Engineer: The target is a YlxR domain-containing protein from Micrococcaceae: MVPVRTCIGCRREVAQDKAIRLALTAAQNAEPAPPLVVWDTDRALPGRGAWLHRQRECLETALKRKAFNRAFRRTVDPRTLELHDIIGTDG

The starting nanobody is: QVQLQESGGGLVQPGGSLRLSCAASGFTFSNNWMYWVRQAPEKGLEWVSTIIPKGNITYYKDSVKGRFTVSRDNAKNTLYLQMNSLKPEDAAQYYCATPKGRYSRLYYRGQGTQVTVSS

A model of the two together, with the target as the first chain:
Amino acid sequence: MVPVRTCIGCRREVAQDKAIRLALTAAQNAEPAPPLVVWDTDRALPGRGAWLHRQRECLETALKRKAFNRAFRRTVDPRTLELHDIIGTDG
Amino acid sequence: QVQLQESGGGLVQPGGSLRLSCAASGFTFSNNWMYWVRQAPEKGLEWVSTIIPKGNITYYKDSVKGRFTVSRDNAKNTLYLQMNSLKPEDAAQYYCATPKGRYSRLYYRGQGTQVTVSS
Repeated sequence: MVPVRTCIGCRREVAQDKAIRLALTAAQNAEPAPPLVVWDTDRALPGRGAWLHRQRECLETALKRKAFNRAFRRTVDPRTLELHDIIGTDG
Repeated sequence: QVQLQESGGGLVQPGGSLRLSCAASGFTFSNNWMYWVRQAPEKGLEWVSTIIPKGNITYYKDSVKGRFTVSRDNAKNTLYLQMNSLKPEDAAQYYCATPKGRYSRLYYRGQGTQVTVSS
């Protein structure tokens, strides 16, 4: 049985195997920019996670509505999150 | 080579306004996330604001929300920070910045422009 998660983009339920986990990089308290949000495809990174459908619309909505800040309860930097990182898994 | 040059700083009274500019060259400005950071005496660097490449999504440190507005003009390779309702705690050297790489923790920065708020 596959766990069900909430996509932070569209706010709808998604089966865990149909979503991608997001996590923060290691804490960088001295850095001038907020911590980076990264795709955690192997579900290996510690700490709070968030989940997103593997779809352009969900990523764009999450960026527009600042869903990453809400999900991680702090200001975070989503600049690393590009759609081709998750769609190109077949290529 | 990446070059960033901030301008528009100065001395203002509390409650005043300033508009900072950052002229960029040596990289494809319209493809890069841009950041404002600041440094006050006796403090480390502090993130202030972020704007995505397209310019339609912006992020702010909580203490400046509603007072500061970041914008960009990709045709002019220029980043802006409109600062309204300035407070003494906003006094700092302000820098525009962009990461040296997508995942890099290192940033290119300009020499900065000084904002002083006298009471």

Where do they meet?

Analyst: Mostly along target loops. Binder CDR1 and CDR3 gather around target Arg79, CDR2 meets Leu63, Lys64 and Lys66, and the framework covers Pro32. Numbering is sequential along each chain, without an antibody scheme. All structures and outcomes here are computed predictions, plausible but untested by experiment.

Engineer: What does p.Tyr59Glu do in CDR2?

Analyst: Predicted binding is improved. Tyrosine hydrogen-bonds to the backbone of target Leu63, whereas glutamate bonds to Asn69. Both rest against target Lys66, whose positive charge probably suits the acid. This becomes the parent sequence, the best so far, on which the next step builds.

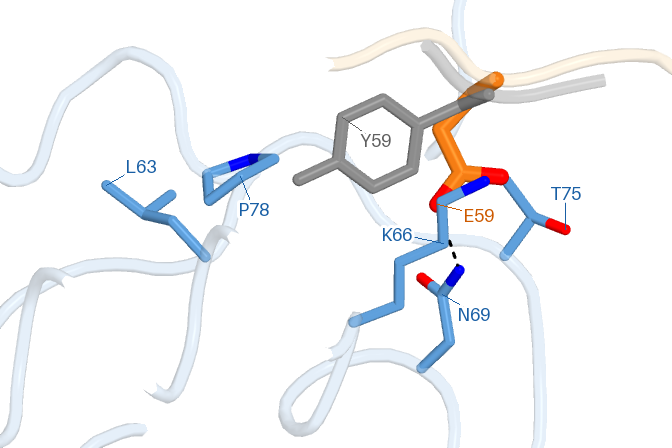
Binder p.Tyr59Glu near target Leu63, Lys66 and Asn69, with the old side chain gray, the new orange and the target blue. Each close-up shows one of several predicted models, with close polar atoms joined by dashes; a bond that most other predictions lack is treated as absent in the text.

Engineer: And p.Tyr107Phe in CDR3?

Analyst: It is predicted to bind more tightly, and the swap is kept. The ring still touches target Ala33 but loses its hydrogen bond to Arg79. The contacts alone don't explain the gain.

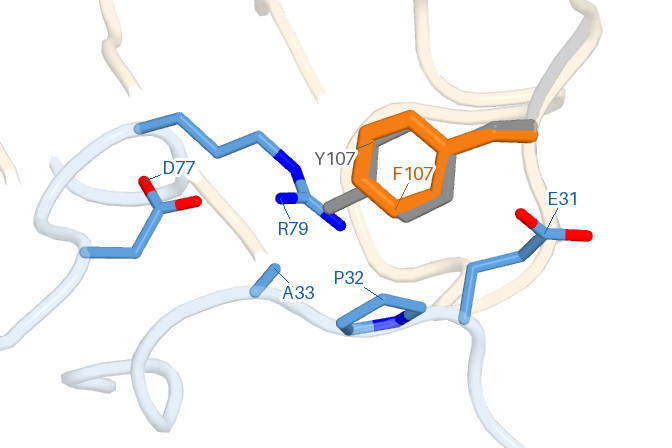
Binder p.Tyr107Phe near target Ala33 and Arg79.

Engineer: What about p.Ile57Gly?

Analyst: Predicted binding is greatly reduced. Isoleucine lies against target Leu63 and Lys64, while glycine makes no lasting contact, probably leaving that helical patch uncovered. Ile57 stays.

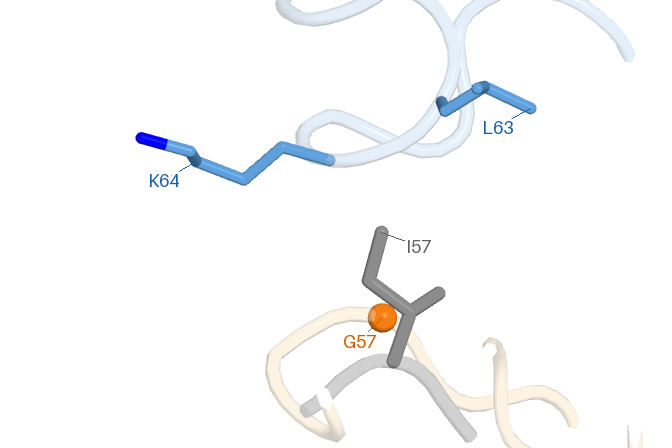
Binder p.Ile57Gly near target Leu63 and Lys64.

Engineer: How do p.Gly55Phe, p.Ile57Leu and p.Thr58Gln fare together?

Analyst: Predicted binding is essentially unchanged, so the parent sequence stands. Phe55 reaches target Glu60, Leu63 and Lys64 where glycine has no steady partner, but Leu57 retains only Lys64. Binder position 58 keeps its backbone hydrogen bond to target Lys66. Gains and losses may cancel.

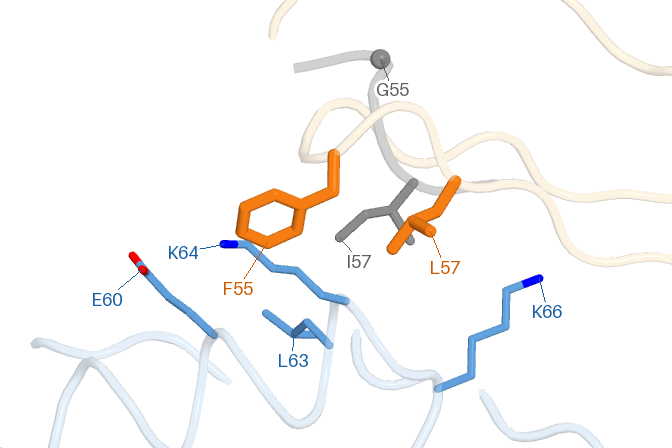
Binder p.Ile57Leu and p.Gly55Phe near target Glu60, Leu63 and Lys64.

Engineer: What happens with p.Glu59Ile?

Analyst: Predicted binding drops sharply, with no reliable placement of the nanobody. In the current parent sequence, Glu59 forms a salt bridge with target Lys66 and a hydrogen bond to Asn69. Isoleucine's nonpolar side chain can supply neither.

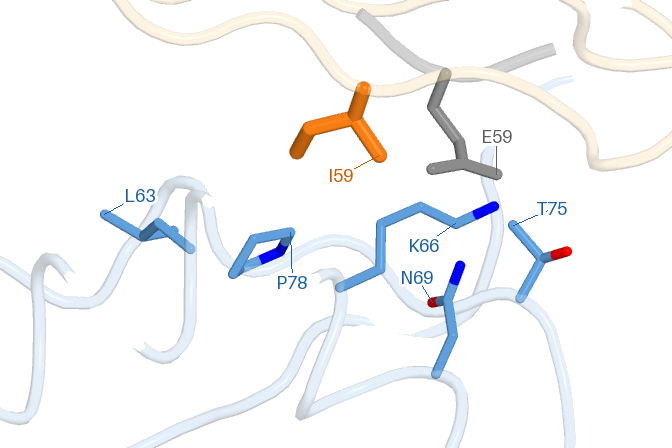
Binder p.Glu59Ile near target Lys66 and Asn69.

Engineer: And p.Glu59Asp with p.Ser104Asn and p.Arg105Asn?

Analyst: This variant is predicted to bind more weakly. The shorter Asp59 still bonds to target Asn69 but loses the Lys66 salt bridge. Asn104 preserves a backbone bond to target Arg79, while Asn105 trades Thr25, Ala26 and Leu36 for a bond to Arg79. No single swap can be blamed.

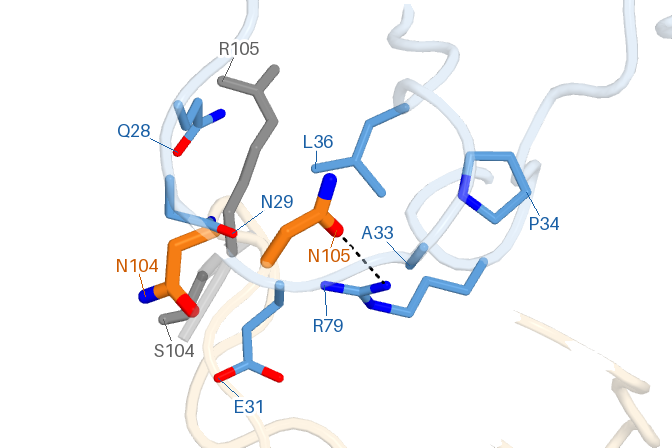
Binder p.Arg105Asn and p.Ser104Asn near target Leu36 and Arg79.

Engineer: What of p.Trp33Asn, p.Arg102Tyr and p.Arg105Tyr?

Analyst: Predicted binding is much reduced, and the arrangement of the complex becomes uncertain. This step removes the ring on target Pro78 and Arg79, the charge pairing with Glu82 and Asp85, and the arginine reaching Thr25. Any of these could matter.

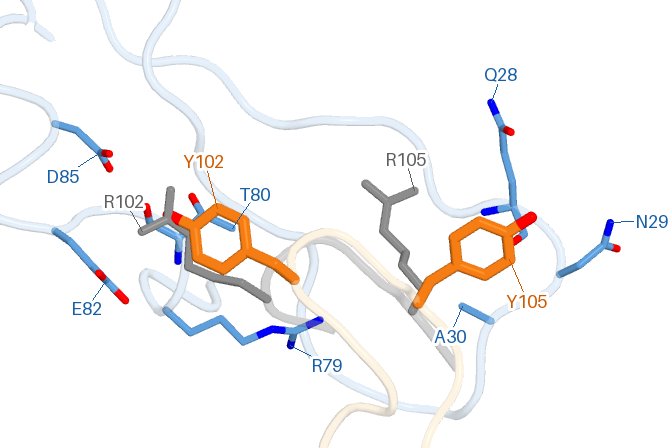
Binder p.Arg105Tyr and p.Arg102Tyr, overlaid on the earlier pose, near target Gln28, Glu82 and Asp85.

Engineer: Suppose the swaps are p.Gly55Tyr, p.Arg105Tyr and p.Phe107Leu?

Analyst: The nanobody is expected to bind far more weakly. In the parent sequence, Arg105 bonds to target Thr25 and Ala26, Phe107 touches Ala33, and Gly55 has no regular contact. The variant's position is too doubtful to show what replaces these.

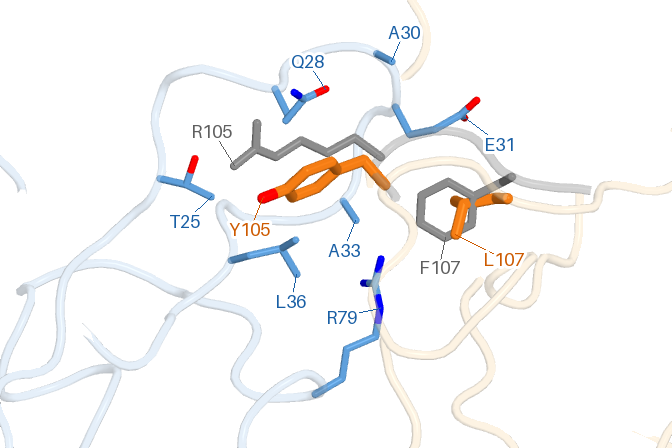
Binder p.Arg105Tyr and p.Phe107Leu near target Thr25, Ala33 and Leu36.

Engineer: How about p.Tyr35Asn in CDR1?

Analyst: Predicted binding falls steeply, leaving no dependable bound structure. Tyr35 leans on target Asp77 and hydrogen-bonds to it and Arg79. Asparagine is also polar, but probably too short to span that gap.

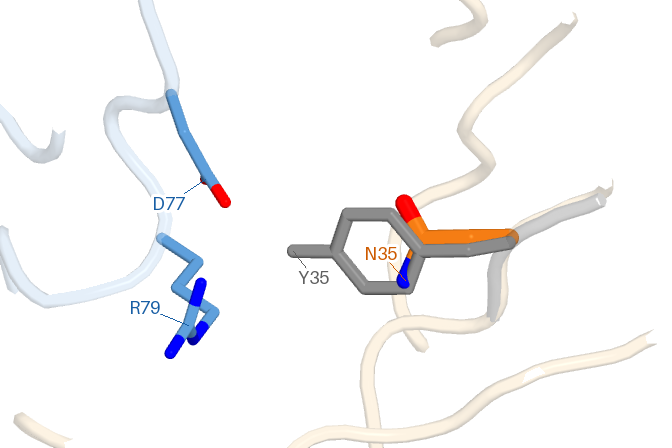
Binder p.Tyr35Asn near target Asp77 and Arg79.

Engineer: And p.Trp33Tyr?

Analyst: Predicted binding is about the same. Tyrosine covers target Pro78 and Arg79 as tryptophan does, suggesting that either aromatic face serves. The parent sequence keeps Trp33.

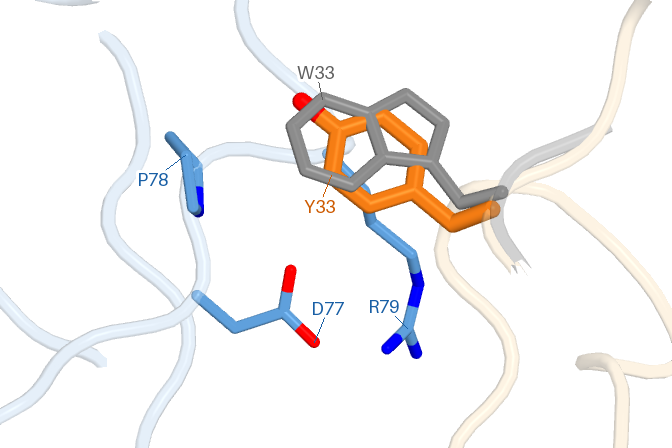
Binder p.Trp33Tyr near target Pro78 and Arg79.

Engineer: What comes of p.Trp33Met, p.Arg102Asp and p.Phe107Asn?

Analyst: A large reduction in predicted binding, with no trustworthy placement. The rings against target Pro78, Arg79 and Ala33 disappear, and Asp102 might repel Glu82 and Asp85, which arginine attracts. These effects cannot be separated here.

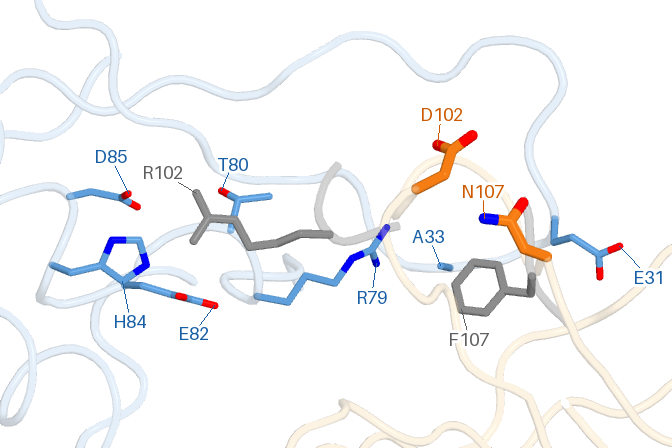
Binder p.Arg102Asp and p.Phe107Asn, overlaid on the earlier pose, near target Ala33, Glu82 and Asp85.

Engineer: What about p.Gly55Phe and p.Ile57Leu with p.Tyr103Leu?

Analyst: Predicted binding is improved, and all three enter the parent sequence. Phe55 adds packing on target Glu60, Leu63 and Lys64, Leu57 holds both Leu63 and Lys64, and Leu103 touches Thr80 as tyrosine does. Elsewhere, binder Arg105 gains a salt bridge to target Glu31, while binder Tyr35 and Arg102 lose bonds to Arg79. Fuller coverage of the helix may help, but the same swaps at 55 and 57 bring no gain alongside p.Thr58Gln, so credit belongs to the combination.

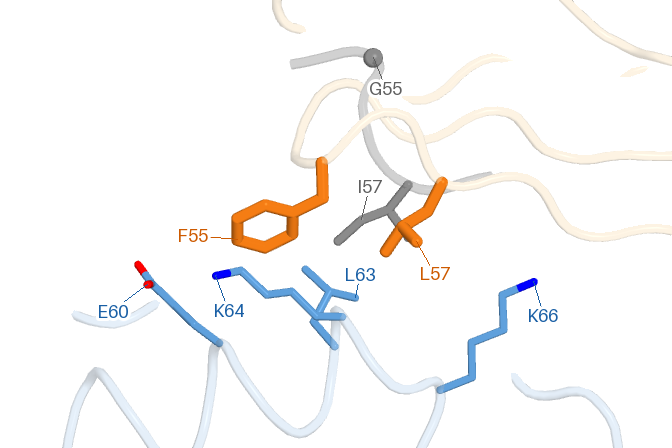
Binder p.Ile57Leu and p.Gly55Phe near target Glu60, Leu63 and Lys64.

Engineer: How does p.Leu57Asp fare?

Analyst: It is predicted to bind much more weakly. Leucine sits against target Leu63 and Lys64, but aspartate only grazes them and Lys66, despite the lysines' opposite charge. Together with the glycine result, this suggests a need for hydrophobic bulk.

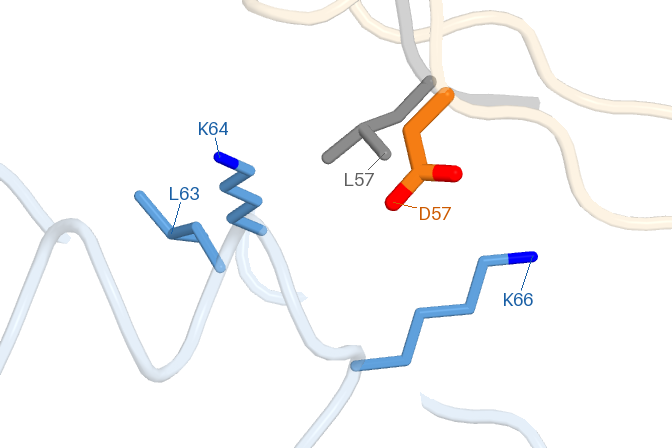
Binder p.Leu57Asp near target Leu63, Lys64 and Lys66.

Engineer: And p.Tyr35Asn, p.Pro99Tyr and p.Arg105Pro?

Analyst: Predicted binding is severely reduced, and no convincing complex emerges. The original residues contact target Asp77, Arg79 and the loop around Thr25, respectively. The swap at 35 is already damaging alone, so the others' share is unclear.

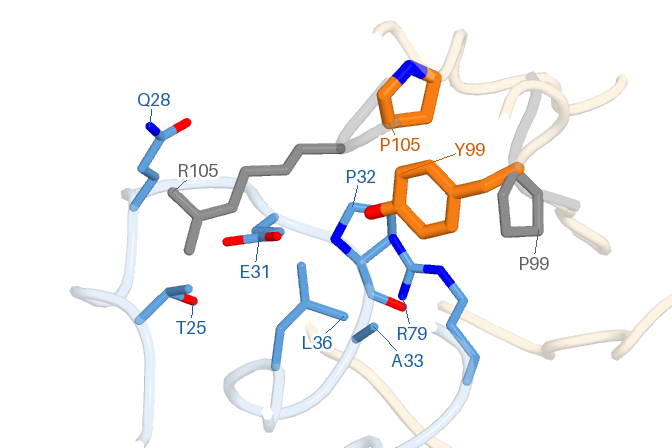
Binder p.Arg105Pro and p.Pro99Tyr, overlaid on the earlier pose, near target Thr25, Glu31 and Arg79.

Engineer: What does p.Arg102Lys do?

Analyst: It reduces predicted binding. Lysine still touches target Glu82 but lacks arginine's salt bridge to Asp85 and hydrogen bond to the Thr80 backbone. Charge alone seems insufficient, perhaps because arginine's longer, forked end can engage several partners at once.

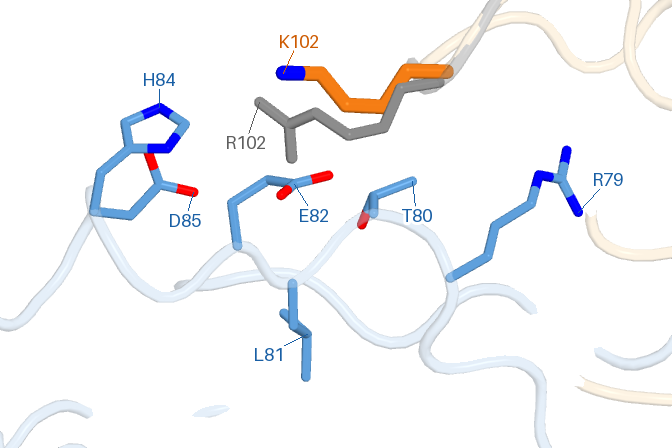
Binder p.Arg102Lys near target Thr80, Glu82 and Asp85.

Engineer: And p.Arg105Tyr by itself?

Analyst: Weaker binding is predicted. Tyrosine keeps contact with target Thr25 and Leu36 and adds Ala27 and Ala30, but loses Gln28, the Ala26 backbone bond and the Glu31 salt bridge. The new packing apparently cannot compensate.

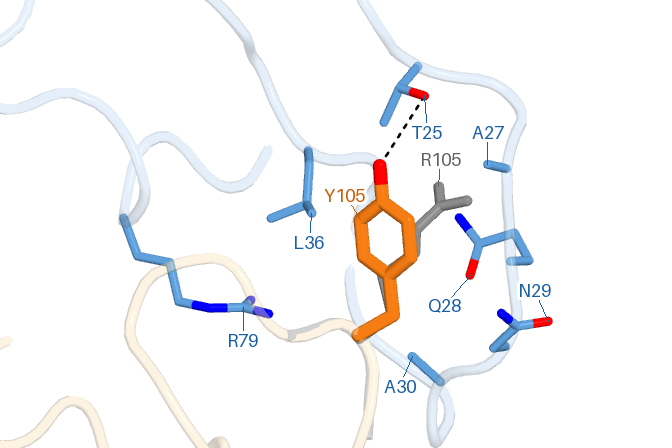
Binder p.Arg105Tyr near target Thr25, Ala27, Ala30 and Leu36.

Engineer: What happens with p.Phe107Ile?

Analyst: Predicted binding is greatly reduced, and the nanobody cannot be placed reliably. Phe107 now rests on target Pro32 and Arg79 in the parent sequence. Isoleucine is hydrophobic too, so the flat ring's shape probably matters.

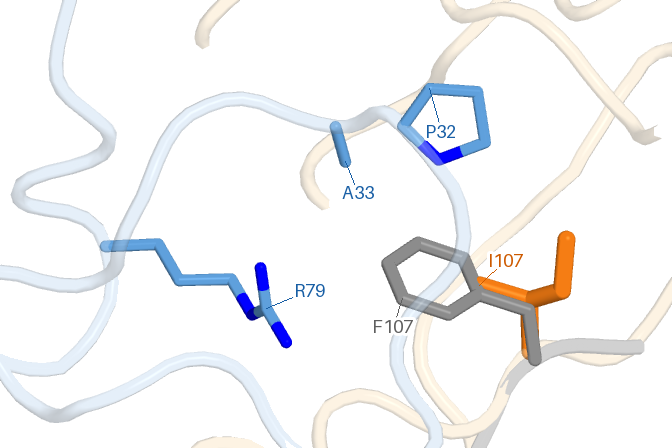
Binder p.Phe107Ile near target Pro32, Ala33 and Arg79.

Engineer: Which design is best overall?

Analyst: The one carrying p.Gly55Phe, p.Ile57Leu, p.Tyr59Glu, p.Tyr103Leu and p.Tyr107Phe. It is predicted to bind far more tightly than the start, with moderate confidence in its interface: QVQLQESGGGLVQPGGSLRLSCAASGFTFSNNWMYWVRQAPEKGLEWVSTIIPKFNLTEYKDSVKGRFTVSRDNAKNTLYLQMNSLKPEDAAQYYCATPKGRLSRLFYRGQGTQVTVSS

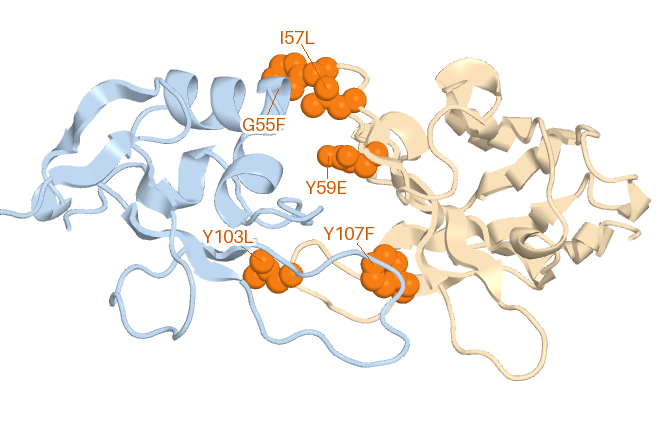
The final complex, with the target pale blue, the binder pale orange and the changed side chains as orange spheres.

Engineer: So what does this target want from a binder?

Analyst: In CDR2, the predictions favor leucine or isoleucine at 57 against target Leu63 and Lys64, and glutamate at 59 for Lys66 and Asn69. Binder Phe55 is favored in combination with Leu57 and Leu103. Around target Asp77 to Arg79, they favor aromatics: tryptophan or tyrosine at binder position 33, tyrosine at 35 and phenylalanine at 107. Arginines at 102 and 105 reach target Asp85 and Glu31, respectively, and bond to nearby backbone.

They argue against glycine or aspartate at 57, isoleucine at 59, losing the rings at 35 or 107, and replacing either arginine, even with lysine at 102.